# Side-chain chemistry of a minibinder against RusA

A protein surface that mixes exposed hydrophobic side chains with charges of both signs poses a double problem: a binder must cover the nonpolar groups while accommodating the charges beside them. Here that surface is formed by several strands and a neighboring helix end and loop of the crossover junction endodeoxyribonuclease RusA from Planctomycetota. All structures and effects on binding described here are computational predictions, not laboratory measurements.

Target sequence: MLLVEVPHPPSINHYWRRVGPRTLISKGGREFRRDVCRLLRDMEVRPITGPLSVDVLIHPPDRRRRDIDNVLKALLDALQHGGAYEDDNQIVDLSIHKRCPIKGGKAIVRIEETDGRLCPQLSPRK

Starting minibinder, 78 residues: QEKEKEERRKLKSFLIKIIMKKVKKNPGKSFSELIKRLKEIVKREAKKRGLSPKIEKKVMKILKQYIKLMKEMEKYLQ

Computed backbone of the complex, before any changes:
Amino acid sequence: MLLVEVPHPPSINHYWRRVGPRTLISKGGREFRRDVCRLLRDMEVRPITGPLSVDVLIHPPDRRRRDIDNVLKALLDALQHGGAYEDDNQIVDLSIHKRCPIKGGKAIVRIEETDGRLCPQLSPRK
Amino acid sequence: QEKEKEERRKLKSFLIKIIMKKVKKNPGKSFSELIKRLKEIVKREAKKRGLSPKIEKKVMKILKQYIKLMKEMEKYLQ
């Protein structure tokens, strides 16, 4: 199990930017990714293999209206880049919960191995 | 050194598993009760492994944060 507190993630609209045909990470996106990587390194995290259950608790920085999933892609990308897992396709259960605002905002992420019970017939196939 | 880093990682992983079991089996246990039990276990396991007080303190810091975050998740996820 991994349990980590991270800064409030940027919205997906502020995480990526387009430069011609390319999509690049923004400055704010790079800063968030860097902070997440540092936090995971300090906790000596190693990639979790196999099916994962992910629970996210969001404390927004204020009471402004925000779609609950706006931060999800940036968060999951930064966790992958920081080495919590190799690929977000490992995630078979995902929950996100928005609760009381906290000055500056934050997110708490819980990642657990699961037995893949939701897909018991998924055997290795080629 | 690299050997001490690996022993610290092994101890941390072992204790995280123990904490998960204790929290699941004892829902509603207070933060302070969990910390008290954790201190006793960390001291015992660090002594068994011949780990320095510096490593014991670092492991304890990480595990306290785990318990804090587990309690916050418990409070808001029902």

Binder helix 1 presents R8, R9 and K12 to target M43, E44 and R46, and rests M20 on target M1. Binder helix 3 lays Y66, L69, M70, E72, M73, Y76 and L77 across the strands. Each candidate is made from, and compared with, the working design, meaning the best one so far. All mutations are in the binder.

## Helix 3 on the strands, helix 1 at the loop

Candidate 1 combines R9→M and E72→S and scores far below the starting design. Originally, binder R9 lies against the like-charged target R46, while binder E72 forms a salt bridge with target K106, hydrogen-bonds to H59 and touches I108. The mutant cannot be placed reliably on the target, so its contacts are unknown and neither mutation can be singled out.

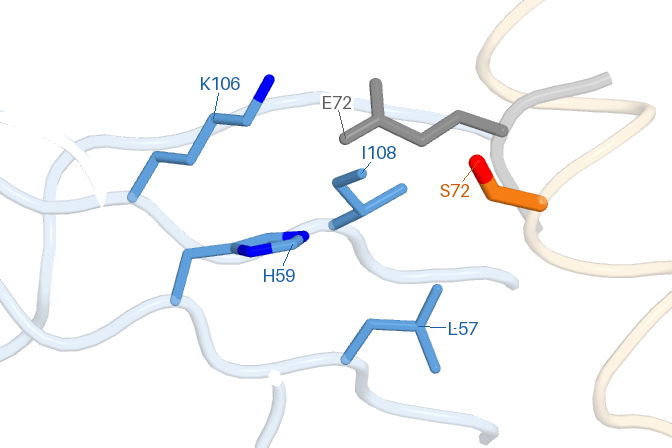
E72→S, with the old side chain in gray, the new one in orange, and target L57, H59, K106 and I108 in blue. Dashes in these pictures mark polar contacts in a single prediction; the text follows the consensus of the predictions, so the two can differ.

Candidate 2, with L69→F and L77→Q, also comes out far behind in the prediction. Binder L69 ordinarily sits among target L3, V4, E5 and I108, and binder L77 leans on target H97. No dependable bound structure emerges. The ring may fit poorly at position 69, or glutamine may give up useful nonpolar contact at 77.

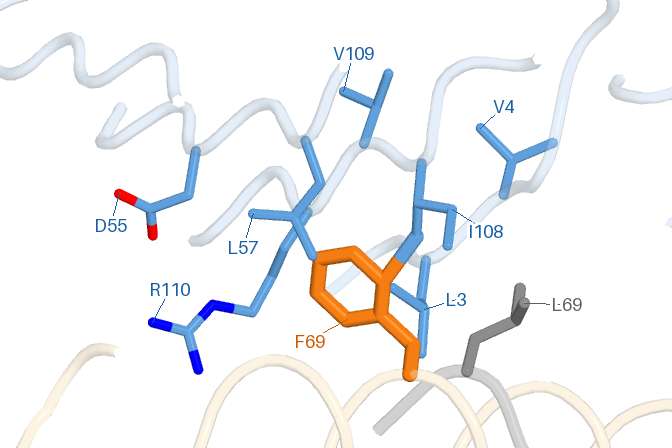
L69→F among target L3, V4, D55, L57, I108 and R110.

In candidate 3, R9→Q and E72→K are predicted to weaken binding. Binder Q9 touches target D42 instead of R46. Binder K72 still reaches target H59 and I108, but faces K106 with a like charge, a plausible penalty. The binder also shifts, gaining contacts through S13, I16 and M20 but losing the polar links from R8 and K12 to target M43 and E44.

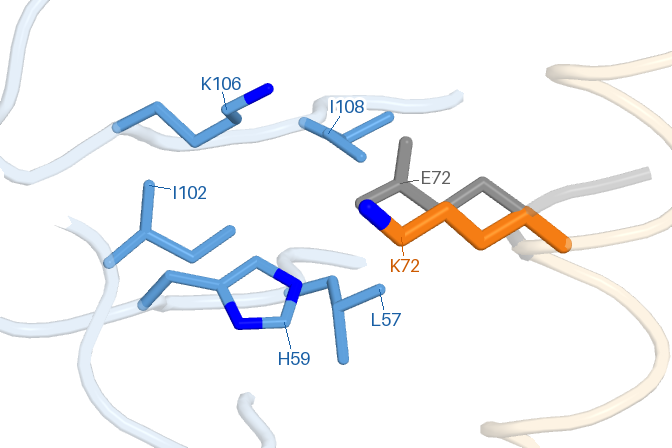
E72→K near target H59, K106 and I108.

Candidate 4 introduces R8→F and L77→F and is predicted to bind more tightly. Binder F8 trades a salt bridge with target E44 for packing against it, while binder R9 takes over the bridge. Binder F77 extends beyond target H97 to D55 and R110. Binder K5 and I62 also gain contacts, with target E44 and M43 respectively. The broad rings probably cover more surface, though their contributions cannot be separated. Both enter the working design.

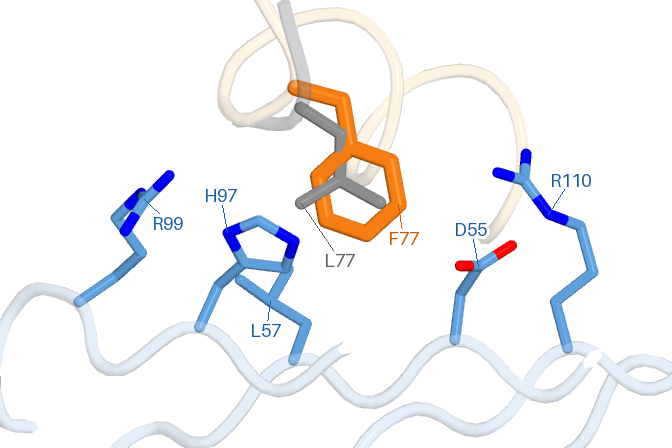
L77→F beside target D55, H97 and R110.

## Around target M43, E44 and the N-terminal strand

Candidate 5 carries K12→L alone and scores above the working design. Lysine's hydrogen bond to the backbone of target M43 gives way to a glancing contact with that residue, and binder K58 now meets target D42. Such slight packing hardly explains the gain; removing a charge from a lysine- and arginine-rich helix may contribute. L12 is carried forward.

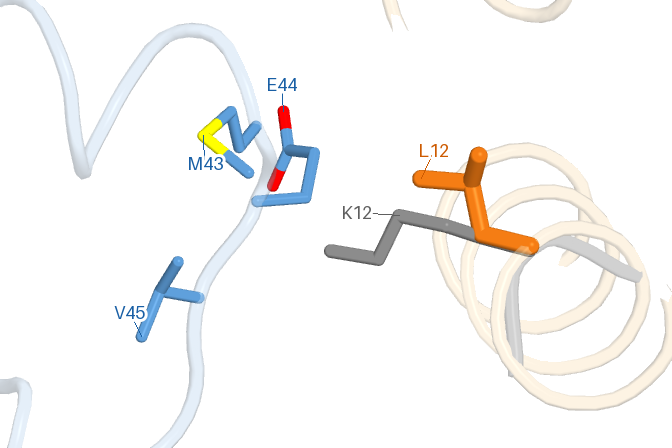
K12→L near target M43, E44 and V45.

Candidate 6 pairs R9→Q with E72→V and is far inferior by the score. Binder Q9 keeps the hydrogen bond to the backbone of target E44 but cannot form the salt bridge. Binder V72 retains only target I108, losing H59 and K106. A new bridge from binder K58 to target E44 apparently fails to make up for the lost charge pairs.

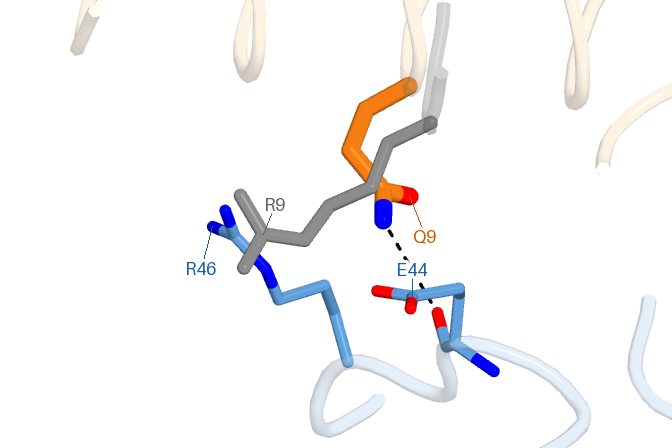
R9→Q with target E44 and R46.

Y66→M and E72→L, in candidate 7, are predicted to weaken binding greatly. Binder Y66 hydrogen-bonds to the backbone of target M1 and L3 and packs against both and M43, whereas methionine only grazes M1 and L3. Binder L72, like valine, keeps just target I108. Polar contacts thus disappear at both positions, and a new hydrogen bond from binder Q65 to target E5 seems insufficient compensation.

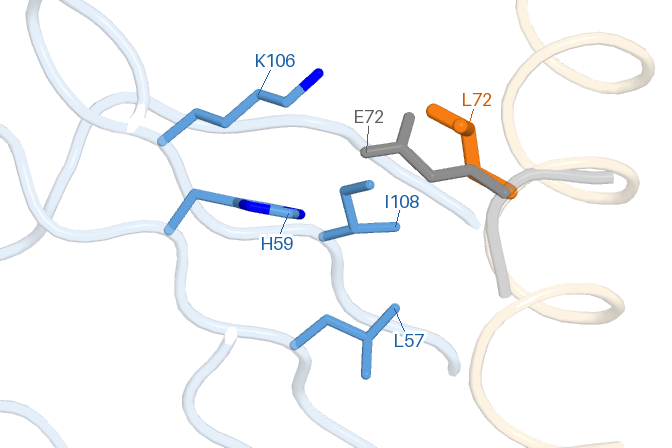
E72→L beside target L57, H59, K106 and I108.

Candidate 8, with K5→R and M20→E, comes out behind in the prediction. Binder R5 adds a salt bridge to its contact with target E44, and binder E20 still touches target M1. However, binder Y66 loses its hydrogen bond to target L3 and its contact with M43. That disturbance, or a carboxylate set against a nonpolar side chain, may outweigh the added bridge.

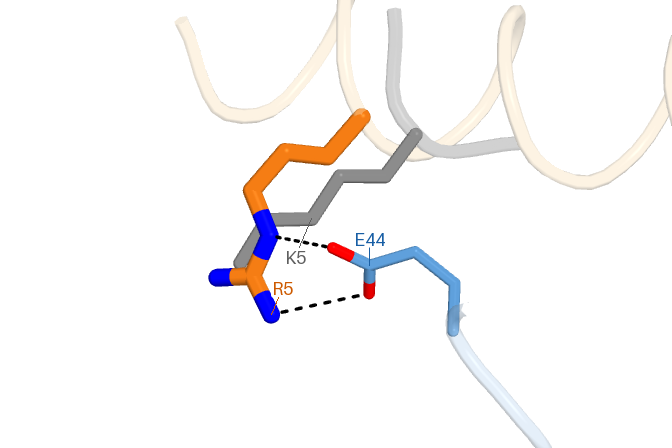
K5→R next to target E44.

Candidate 9 makes the single mutation L69→V and scores far below the working design. Leucine spans target L3, V4, E5 and I108, while the shorter valine reaches only L3. Binder K68 gains a bridge to target E5, but binder K5, R9 and K58 lose contacts around target D42 and E44. Leucine's reach probably helps seat the whole binder, and β-branched valine is also less suited to a helix.

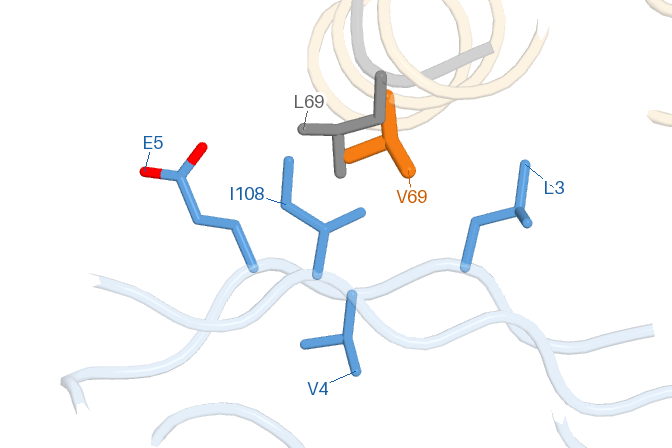
L69→V against target L3, V4, E5 and I108.

With R9→E alone, candidate 10 is predicted to bind much more weakly. The reversal turns a like-charge approach to target R46 into a salt bridge, but gives up the bridge, backbone hydrogen bond and packing with target E44. Binder K58 moves from target D42 to E44, and binder K5 loses its contact there. Arginine's hold on target E44 appears to be worth more than pairing with R46.

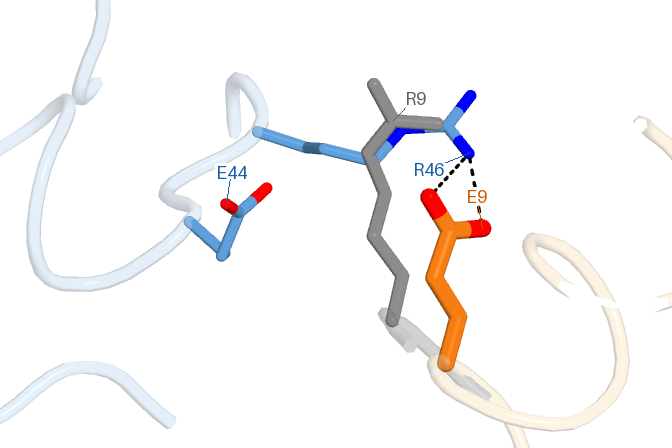
R9→E with target E44 and R46.

Candidate 11 combines Y66→Q and F77→D and scores about level with the working design, which is retained. Binder Q66 loses the ring's packing but preserves the hydrogen bond to the backbone of target L3. Binder D77 exchanges packing against target D55 and H97 for a salt bridge with R110, and binder Y76 leaves target H59. Both polar replacements may be adequate, or a gain at one may mask a loss at the other.

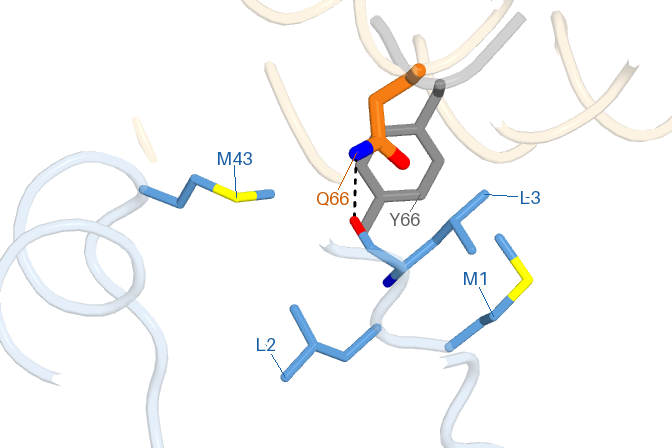
Y66→Q near target M1, L2, L3 and M43.

Candidate 12, carrying K58→R and Y66→W, is inferior by the score. Binder R58 keeps the hydrogen bond to the backbone of target D42, no longer packs there, and bridges to E44. Binder W66 covers target M1 and L3 but loses the backbone hydrogen bonds and the M43 contact. A larger ring may be a poor substitute for tyrosine's hydroxyl, although R58 could also be responsible.

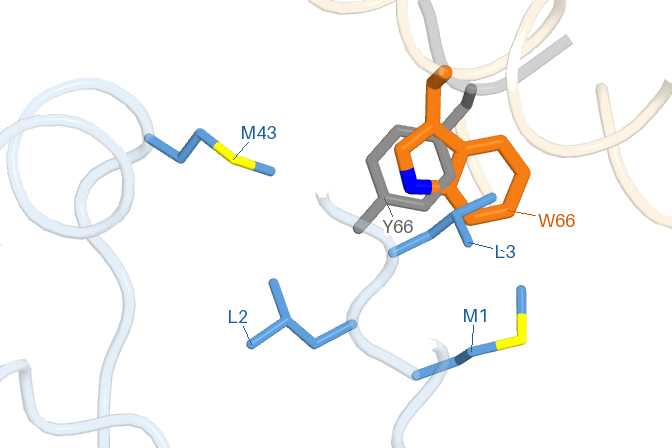
Y66→W near target M1, L2, L3 and M43.

In candidate 13, I16→L and K58→R are predicted to weaken binding. Either side chain at binder position 16 merely brushes target M1. Binder R58 again keeps its hydrogen bond to target D42 while trading packing there for a bridge to E44, which it now also lies against. These contacts do not clearly explain the loss, but neither candidate containing R58 comes out ahead.

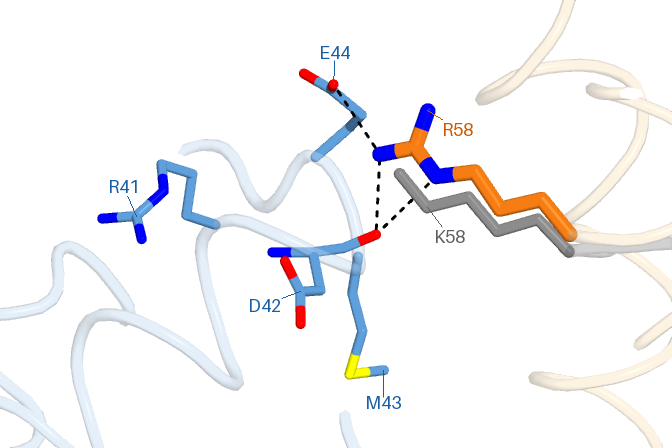
K58→R beside target R41, D42, M43 and E44.

## The strand face and the interface rim

Candidate 14 introduces M70→Q and Y76→A and is superior by the score. Binder Q70 leaves target M1 and L3 to hydrogen-bond with R110. Binder A76 gives up target H59, still touches L57 and R99, and makes a backbone hydrogen bond to R99, as tyrosine does in the starting design. Binder K24 gains a salt bridge with target E112, while binder Y66 stops packing against target M1. The smaller residue at 76 may let the helix settle differently, but neither mutation is tested alone. Both join the working design.

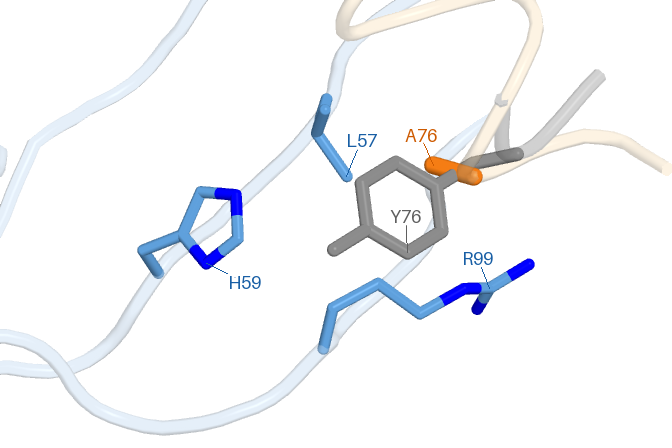
Y76→A with target L57, H59 and R99.

Candidate 15, L12→T, leaves predicted binding essentially unchanged. Leucine's faint contact with target M43 disappears, threonine finds no lasting partner, and binder R9 loses its hydrogen bond to the backbone of target E44. This suggests that the earlier gain at position 12 owes more to removing lysine than to adding leucine. The working design keeps L12.

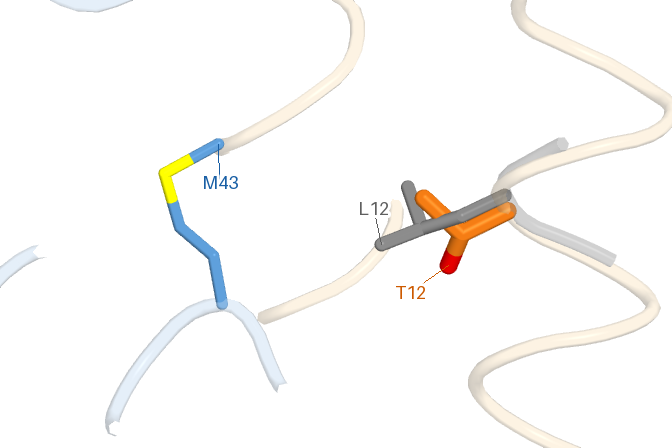
L12→T near target M43.

Candidate 16 pairs E72→I with Q78→N and scores below the working design. Binder I72 touches target I108 and avoids the like charge of E5, but forfeits the bridge to K106. Binder K24 also loses its bridge to target E112, and binder K58 its packing against target D42. Position 78 makes no persistent contact in either form, so losing glutamate is the likelier cause.

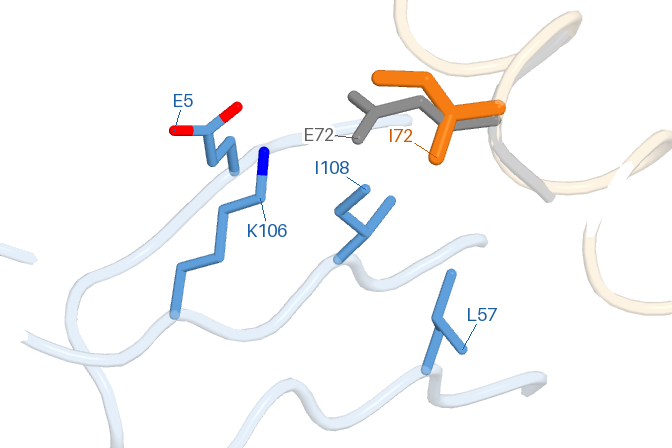
E72→I among target E5, L57, K106 and I108.

## The whole interface

The best design overall is candidate 14, which carries R8→F, K12→L, M70→Q, Y76→A and L77→F. It comes out far ahead of the starting design in the prediction, and its interface is modelled with confidence.

Final sequence: QEKEKEEFRKLLSFLIKIIMKKVKKNPGKSFSELIKRLKEIVKREAKKRGLSPKIEKKVMKILKQYIKLQKEMEKAFQ

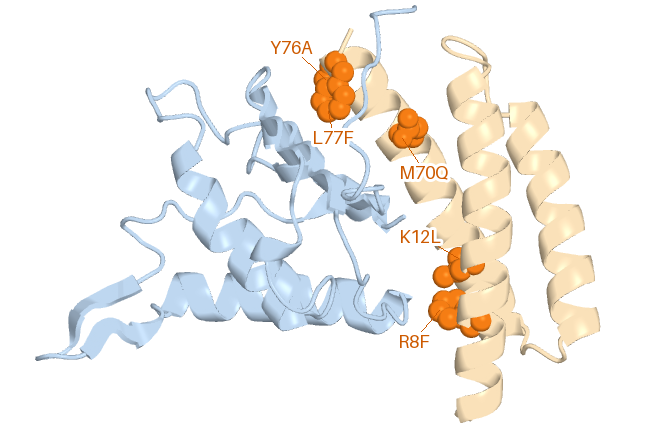
The final complex, with the target in pale blue, the binder in pale orange, and side chains that differ from the start as orange spheres.

The predictions favor a helix with a nonpolar center on the target's strands: binder L69 against target L3, V4, E5 and I108, and binder M73, which is never varied, against target D55, L57, I108 and R110. Specific charges flank this center. Binder R9 pairs with target E44, and binder E72 with target K106, each despite a nearby like charge. Single mutations support L69 and R9; every replacement of E72 falls behind, though always alongside another mutation.

At binder position 66, the favored side chain appears to be one that hydrogen-bonds to the backbone of target L3, as tyrosine and glutamine do. Phenylalanines at binder positions 8 and 77 are favored as a pair, as is glutamine at 70 with alanine at 76. Position 12 does better with an uncharged residue than with lysine.

The predictions argue against valine at 69, an acid at 9, and a neutral or positive residue at 72. On weaker, paired evidence, they also disfavor phenylalanine at 69, methionine or tryptophan at 66, glutamate at 20 and arginine at 58. A new salt bridge is no guarantee of tighter predicted binding here, particularly when existing packing or backbone hydrogen bonds are lost in the exchange.